# Mutating an antibody against a Maricaulis UPF0235 protein

The target is UPF0235 protein JJ873_06270 from Maricaulis sp.

Target sequence: MFETGSGQLDVRVRVTPKSAADSVEGLHVGADGKSALALRVRALPDKGKANKAVIALFADWARCAKRDIDVVRGATARIKTLRVSGSADQLTRIRQQLEALTHER

Starting antibody Fv, numbered sequentially along each chain: VH: EVQLVESGGDLVKPGGSLKLSCAASRFNLSAYFMSWVRQTPDKRLEWVATITRNGESAYYPDSVKGRFTISRDNAKNTLYLQMSSLRSEDTAMYYCARVGRLVLDYWGQGTSVTVSS VL: DVVMTQTPLSLPVSLGDQASISCRSSQSVSSGYFPKSLHWYLQKPGQSPKVLMYKTSNRYSGVSDRFSGSGSGTDFTLKISRVEAEDLGVYFCSQNLFLESTFGAGTKLELK

Backbone model:
């Protein structure tokens, strides 16, 4: 679902456009066990509009600035990678919020 | 079934200190973020602290920040709350609770703390 | 600084009645978790709170299908289709914002 780098956090998301509401749905696990943060956006599947809505939704959920989020993979696909830039403290907080959506045994 | 049992509640004077314990059974504490929530005499619920799985970070509201410390000993399957500089408004039933997918999915029975002269 | 307002604070009912409990959040679009972050807890007399509903409309394991949750934005509702004696107690709504929880004052469901 996510990977940490120096000054950056990459988050894999699965986007469902044309939804009734903008919402963070939790964890989606694909056929090969790959996980992604499931997002729903009201925006139409127009790639530019959907990407802006995804950035806005994630920024609000993660409490970070929209300008610090880039779509670095999958700009035209349902599965996207968001790159979040920030301070070590900010990125640690966001990573822990993502981890709280999962259970480990 | 998941079980959480708090202990260590007592009567203490203002300015005093107290350490609460929460023993977890039938699940591995290390797999979960854990929280303390208190219920004041007027029956309102107030979040007090949350700690990450490995204890890397802890979070507190302003009302207790600097006075309370949440900690965990995963080898003993036990959660703690160290309280200091206690005030009358800290009087409450203290619950430990498990964080499952950002909801408090299991709560303990509570331990009572009274702060009074 | 999120405030959760529950109405009513007391809800007297007869067994078999339909009941409806409202929860309103003071902050909407800036809070992060819409509408899927709102949860409901039930505290029966002499017991600790227990999770009832999570993410607005999802019943926790073992919760009767007589309970349903709905809402969006700032306004959320818990409905009980037919009240039974085991449903009596205090219902709390809660909103999680980043690892912290904010609770409503509670709604006491009690017999007339």
């Amino acid at each position: 679902m996510f990977e940490t780098g120096s000054g950056q956090l990459d988050v894999r998301v699965r986007v469902t456009p044309k939804s009734a509401a903008d919402s963070v749905e939790g964890l989606h696990v694909g056929a090969d066990g790959k996980s992604a943060l499931a997002l729903r956006v009201r925006a139409l599947p127009d790639k530019g509009k959907a990407n802006k809505a995804v950035i806005a939704l994630f920024a609000d959920w993660a409490r970070c600035a929209k300008r610090d989020i880039d779509v670095v993979r999958g700009a035209t696909a349902r599965i996207k990678t968001l790159r979040v830039s920030g301070s070590a403290d900010q990125l640690t907080r966001i990573r822990q919020q993502l981890e709280a959506l999962t259970h480990e045994r | 079934e998941v079980q959480l049992v708090e202990s260590g509640g007592d009567l203490v004077k203002p300015g005093g200190s107290l350490k609460l314990s929460c023993a977890a059974s039938r699940f591995n504490l290390s797999a979960y973020f854990m929280s303390w929530v208190r219920q004041t005499p007027d029956k309102r619920l107030e979040w007090v602290a949350t700690i990450t799985r490995n204890g890397e970070s802890a979070y507190y509201p302003d009302s207790v920040k600097g006075r309370f410390t949440i900690s965990r000993d995963n080898a003993k399957n036990t959660l703690y709350l160290q309280m200091s500089s206690l005030r009358s408004e800290d009087t409450a039933m203290y619950y430990c609770a498990r964080v499952g997918r950002l909801v408090l999915d299991y709560w303990g029975q509570g331990t009572s703390v009274t702060v009074s002269s | 600084d999120v405030v959760m307002t529950q109405t009513p604070l007391s809800l007297p009912v007869s067994l078999g009645d339909q009941a409806s409990i409202s929860c309103r959040s003071s902050q909407s679009v800036s809070s992060g978790y819409f509408p899927k972050s709102l949860h409901w807890y039930l505290q029966k007399p002499g017991q600790s709170p227990k999770v009832l509903m999570y993410k607005t409309s999802n019943r926790y394991s073992g919760v009767s299908d007589r309970f349903s949750g709905s809402g969006s934005g700032t306004d959320f509702t818990l409905k009980i289709s037919r009240v039974e004696a085991e449903d009596l107690g205090v219902y709390f709504c809660s909103q999680n914002l980043f690892l912290e929880s904010t609770f409503g004052a509670g709604t006491k469901l009690e017999l007339k």

All structures and binding effects here are model predictions, not experimental findings.

## 1. Heavy-chain L102N + light-chain S31Y

Predicted affinity falls with L102N + S31Y. Heavy-chain Leu102, in CDR-H3, had packed against the target's helical Ala100 and Leu101, a greasy patch that probably suits asparagine poorly. Light-chain Ser31, in CDR-L1, had no stable contact. The mutant cannot be placed reliably, leaving either mutation suspect.

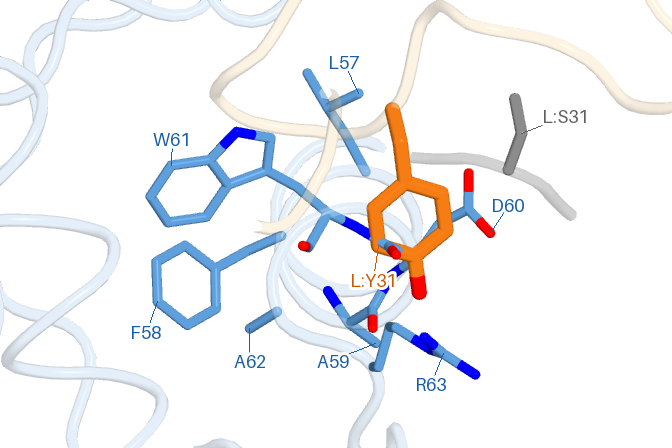
Light-chain S31Y overlaid on the earlier pose near target Asp60, Trp61 and Arg63, with the old side chain gray, the new one orange and the target blue. In every panel, a dashed line is a polar contact in that particular model; a bond that most other predictions lack is treated as absent in the text.

## 2. Heavy-chain R101Q + light-chain F34Q

R101Q + F34Q leaves predicted affinity about level. Heavy-chain position 101 gives up its packing on target His103 and only grazes Ala100 and Leu101. Light-chain position 34, previously at the fringe of the interface, now rests against Trp61, while heavy-chain Leu102 gains a backbone hydrogen bond to Ala100. Gains and losses may cancel, and the starting antibody remains the working design.

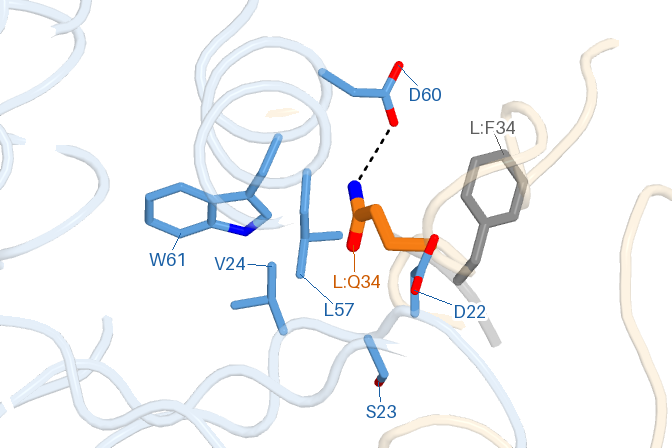
Light-chain F34Q with target Asp22, Ser23, Val24, Asp60 and Trp61.

## 3. Heavy-chain G100R + light-chain S37F

With G100R + S37F, predicted affinity rises. Neither original residue held a steady contact. Heavy-chain Arg100 now reaches from CDR-H3 to form a salt bridge with target Glu104, and light-chain Phe37 packs against Trp61 and Leu101. Both pairings make chemical sense, positive with negative and aromatic with hydrophobic, though their shares of the gain cannot be separated. Both enter the working design.

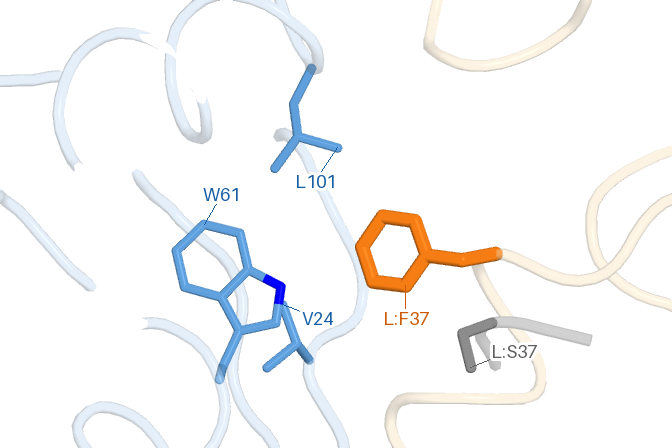
Light-chain S37F with target Val24, Trp61 and Leu101.

## 4. Heavy-chain E56D + V99F

E56D + V99F sends predicted affinity sharply down. Heavy-chain Glu56, in CDR-H2, had a salt bridge to target Arg95 and a hydrogen bond to Gln96. Aspartate keeps the charge but may be too short for those partners. Heavy-chain Val99 only brushed Glu104, and a bulky ring there might disturb CDR-H3. With no dependable pose, both explanations are tentative.

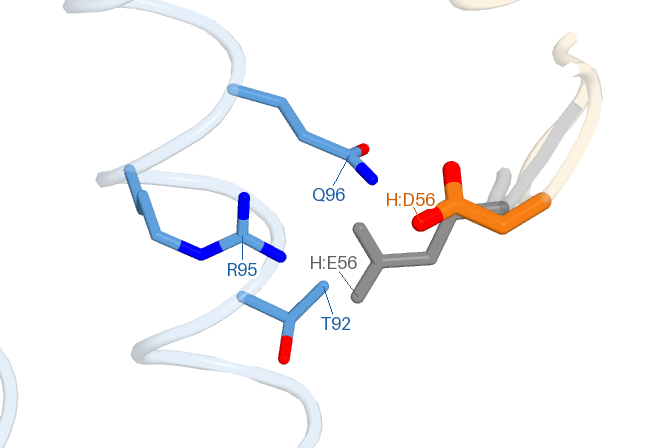
Heavy-chain E56D with target Thr92, Arg95 and Gln96.

## 5. Heavy-chain Y32P + light-chain S31T

Predicted affinity drops with Y32P + S31T. Heavy-chain Tyr32, in CDR-H1, had lain against target Glu104, and light-chain Ser31 against Asp22. Neither replacement keeps a steady contact. Proline removes a broad aromatic surface and constrains the backbone, while threonine adds a branch that may fit less easily.

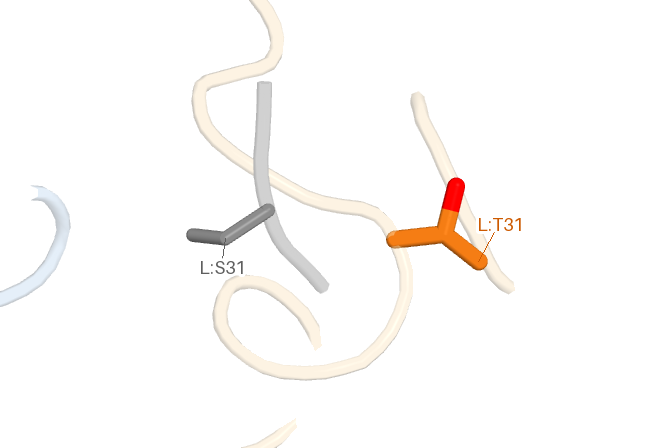
Light-chain S31T, with the old binder overlaid on the new pose and no target residue close enough to draw.

## 6. Light-chain K36T

K36T raises predicted affinity. Light-chain Lys36 had formed a salt bridge with Glu25 on a target strand. Threonine instead hydrogen-bonds to the backbone of Val24 and packs against Val24 and Glu25. Light-chain Ser31 and Lys55 also gain hydrogen bonds, to Asp60 and the Glu25 backbone respectively. A compact polar residue apparently suits this strand better than a long, flexible charged one. The working design takes on Thr36.

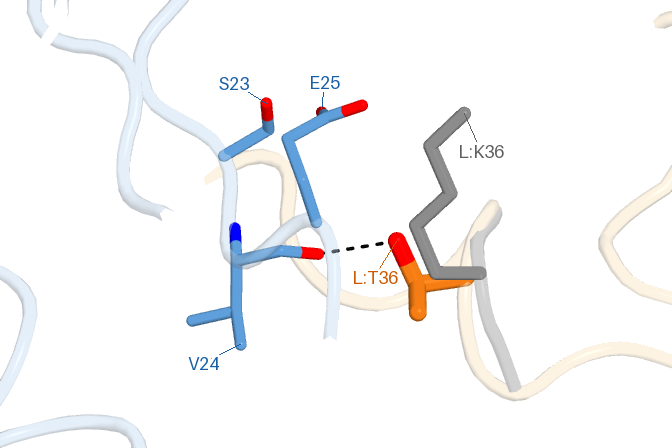
Light-chain K36T with target Ser23, Val24 and Glu25.

## 7. Heavy-chain R101Q + light-chain F98G

Predicted affinity climbs with R101Q + F98G. Heavy-chain position 101 trades packing on target Leu101 for a hydrogen bond to His103. In CDR-L3, light-chain Phe98 had packed on Trp61 and Arg63, whereas glycine only skims Gln97 and Ala100.

Removing the ring may let that loop settle differently: light-chain Glu100 gains a salt bridge to Arg63, and light-chain Leu97 a backbone hydrogen bond to Gln97, although hydrogen bonds to Gln96 and Glu25 are lost elsewhere. R101Q appeared in design 2 without a gain, but in a different background, so neither mutation can take sole credit. Both are carried forward.

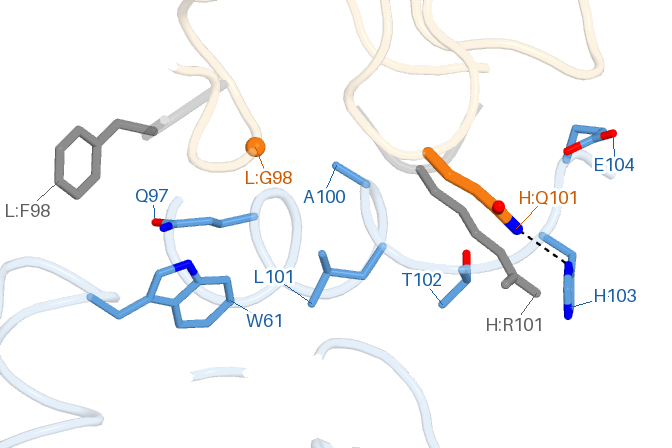
Heavy-chain R101Q + light-chain F98G with target Trp61, Gln97, Ala100, Leu101 and His103.

## 8. Heavy-chain R53K + light-chain F34Y

R53K + F34Y brings a steep fall in predicted affinity. Heavy-chain Arg53, in CDR-H2, had hydrogen-bonded to target Thr102 and to the backbone of both Thr102 and His103. Lysine keeps the Thr102 side-chain bond but loses the backbone bonds, and the salt bridge from heavy-chain Arg100 to Glu104 disappears too. Light-chain position 34 has no stable contact in either form. The loss of arginine's broad, forked hydrogen-bonding group is the likelier cause, though it is not tested alone.

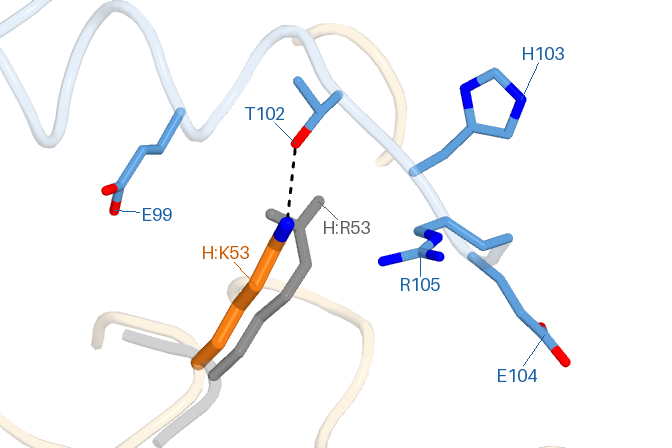
Heavy-chain R53K with target Glu99, Thr102, His103 and Glu104.

## 9. Light-chain V29L + E100A

Predicted affinity plunges with V29L + E100A. Light-chain Val29 had only brushed target Asp60, while light-chain Glu100 supplied the salt bridge to Arg63, which alanine cannot make. No trustworthy pose emerges, so the missing charge is a plausible cause, as is leucine disturbing CDR-L1.

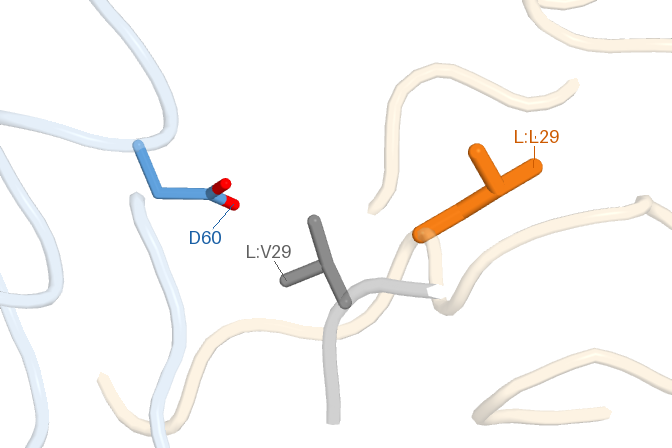
Light-chain V29L overlaid on the earlier pose near target Asp60.

## 10. Light-chain L97T + E100Q

L97T + E100Q lowers predicted affinity. Light-chain Thr97 retains the backbone hydrogen bonds to target Trp61 and Gln97 but loses leucine's packing on Trp61. Light-chain Gln100, similar in size to glutamate but neutral, lets go of Arg63. Together with design 9, this suggests the charge matters, although a second mutation is present both times.

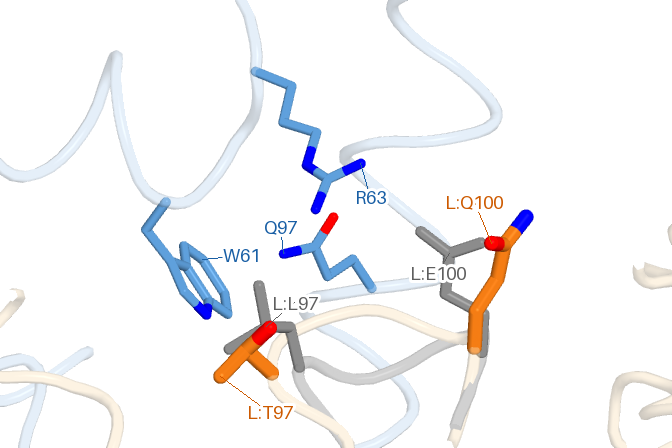
Light-chain L97T + E100Q with target Trp61, Arg63 and Gln97.

## 11. Heavy-chain Y32D + light-chain F37R

Under Y32D + F37R, predicted affinity falls a long way. Heavy-chain Tyr32 had packed on target Glu104, which could repel an aspartate. Light-chain Phe37 had covered Val24 and Trp61, a hydrophobic surface likely to disfavor a buried charge. The model finds no convincing pose, so these remain inferences from the old contacts.

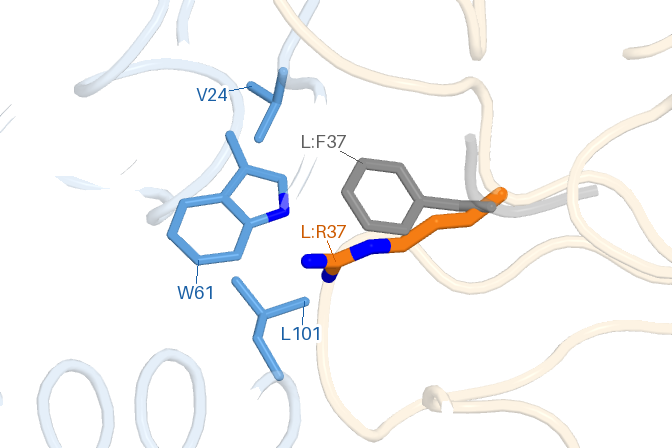
Light-chain F37R overlaid on the earlier pose near target Val24, Trp61 and Leu101.

## 12. Light-chain S31P

S31P alone cuts predicted affinity sharply. Light-chain Ser31 only grazed target Asp60, and proline has no steady contact, so local contacts explain little. Farther away, heavy-chain Tyr32 and Arg100 lose their interactions with Glu104, while heavy-chain contacts with Gln96 grow. Proline may reshape CDR-L1 and shift the whole antibody. Tyrosine and threonine here also accompanied predicted losses, though alongside other mutations.

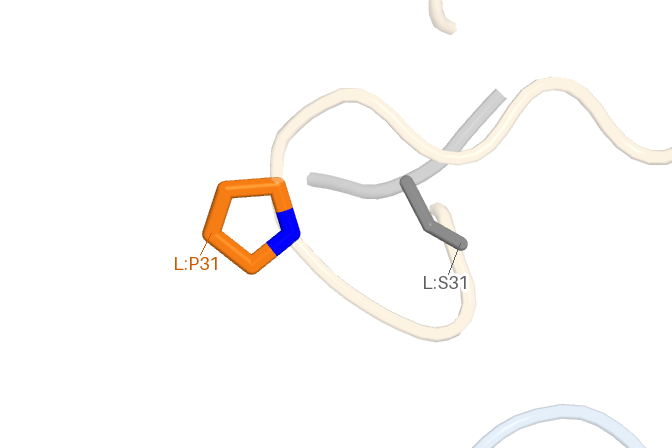
Light-chain S31P, with the old binder overlaid on the new pose and no target residue within drawing range.

## 13. Light-chain Y33S

Predicted affinity falls heavily with Y33S. Light-chain Tyr33 had packed across target Val24, Asp60 and Trp61 and hydrogen-bonded to Asp60. Serine still bonds to Asp60 but packs only on Leu57, and heavy-chain Arg53 loses hydrogen bonds to Thr102 and His103. Since the Asp60 bond survives, the ring seems to be what counts, probably by bridging the target's strand and helix.

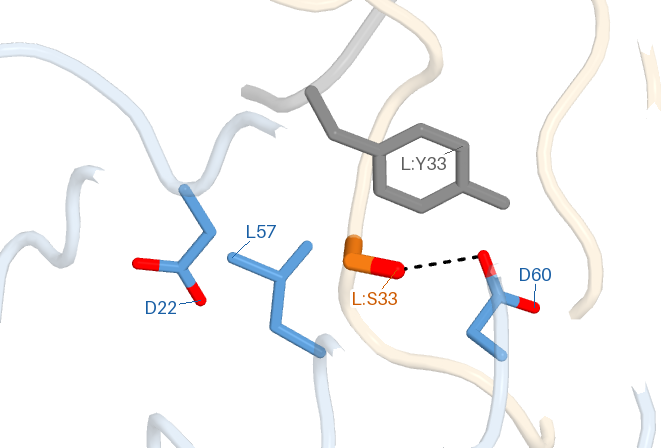
Light-chain Y33S near target Asp22, Leu57 and Asp60, with the old binder overlaid on the new pose.

## 14. Light-chain G32K

G32K reduces predicted affinity. Light-chain Gly32 lay lightly against target Asp22 and Ser23. Lysine packs on Asp22 and Leu57 but forms no salt bridge, and heavy-chain Arg53 loses its bond to the His103 backbone. The added contact evidently does not compensate, perhaps because CDR-L1 needs glycine's flexibility here.

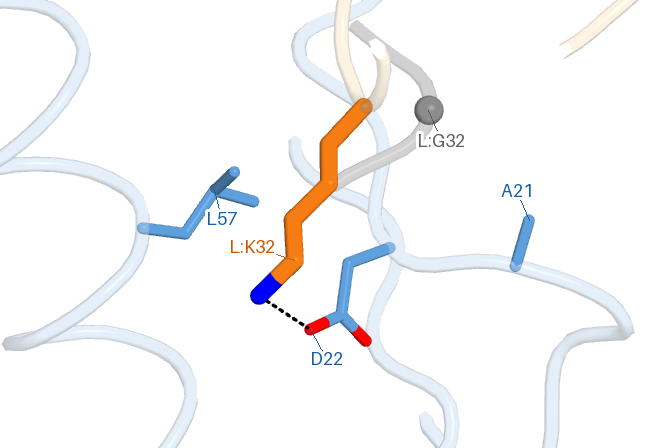
Light-chain G32K with target Ala21, Asp22 and Leu57.

## 15. Heavy-chain Y59N

Predicted affinity declines with Y59N. Heavy-chain Tyr59 had packed against Arg93 and Gln96 on a target helix, while asparagine makes no lasting contact. A hydrogen bond to Gln96 passes from heavy-chain Glu56 to Ser57. The smaller amide probably cannot replace the ring's flat surface against these long side chains.

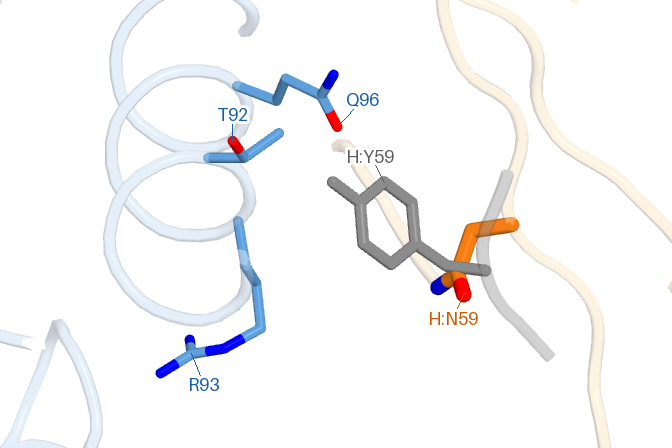
Heavy-chain Y59N with target Thr92, Arg93 and Gln96.

## What this target wants

Design 7 is the best overall, carrying heavy-chain G100R + R101Q and light-chain K36T + S37F + F98G. Its predicted affinity is far above the starting antibody's, with moderate confidence in the modelled interface.

Final sequence: VH: EVQLVESGGDLVKPGGSLKLSCAASRFNLSAYFMSWVRQTPDKRLEWVATITRNGESAYYPDSVKGRFTISRDNAKNTLYLQMSSLRSEDTAMYYCARVRQLVLDYWGQGTSVTVSS VL: DVVMTQTPLSLPVSLGDQASISCRSSQSVSSGYFPTFLHWYLQKPGQSPKVLMYKTSNRYSGVSDRFSGSGSGTDFTLKISRVEAEDLGVYFCSQNLGLESTFGAGTKLELK

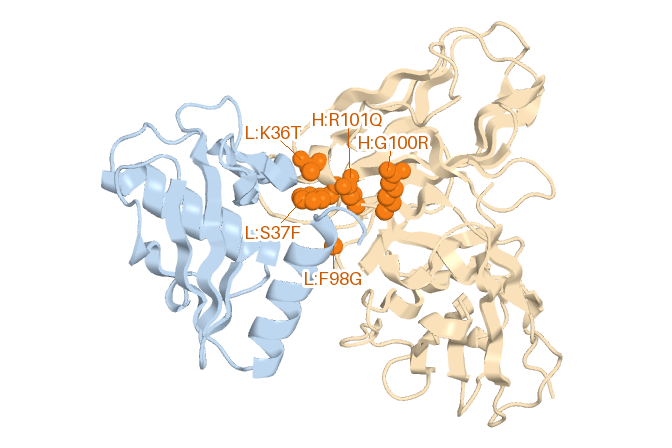
The final complex, with the target pale blue, the antibody pale orange and the mutated side chains as orange spheres.

The predictions favor hydrophobic cover around target Val24 and Trp61, from light-chain Tyr33, Phe37 and Leu97, with compact, polar Thr36 against the strand. Along the target helix from Arg93 to Leu101, they favor aromatic heavy-chain Tyr59 and nonpolar heavy-chain Leu102.

Around this packing, the preferred designs pair opposite charges: heavy-chain Glu56 with Arg95, heavy-chain Arg100 with Glu104, and light-chain Glu100 with Arg63. Heavy-chain Arg53 and Gln101 hydrogen-bond to the target's tail, and heavy-chain Tyr32 packs against it. Many of these preferences rest on paired mutations, so individual contributions are uncertain.

The predictions favor keeping light-chain positions 31 and 32 small, and argue against proline at 31, shrinking light-chain Tyr33 or heavy-chain Tyr59, and putting charge on the hydrophobic patch. Even swaps that preserve charge deserve caution, because reach and hydrogen-bond geometry appear to matter too.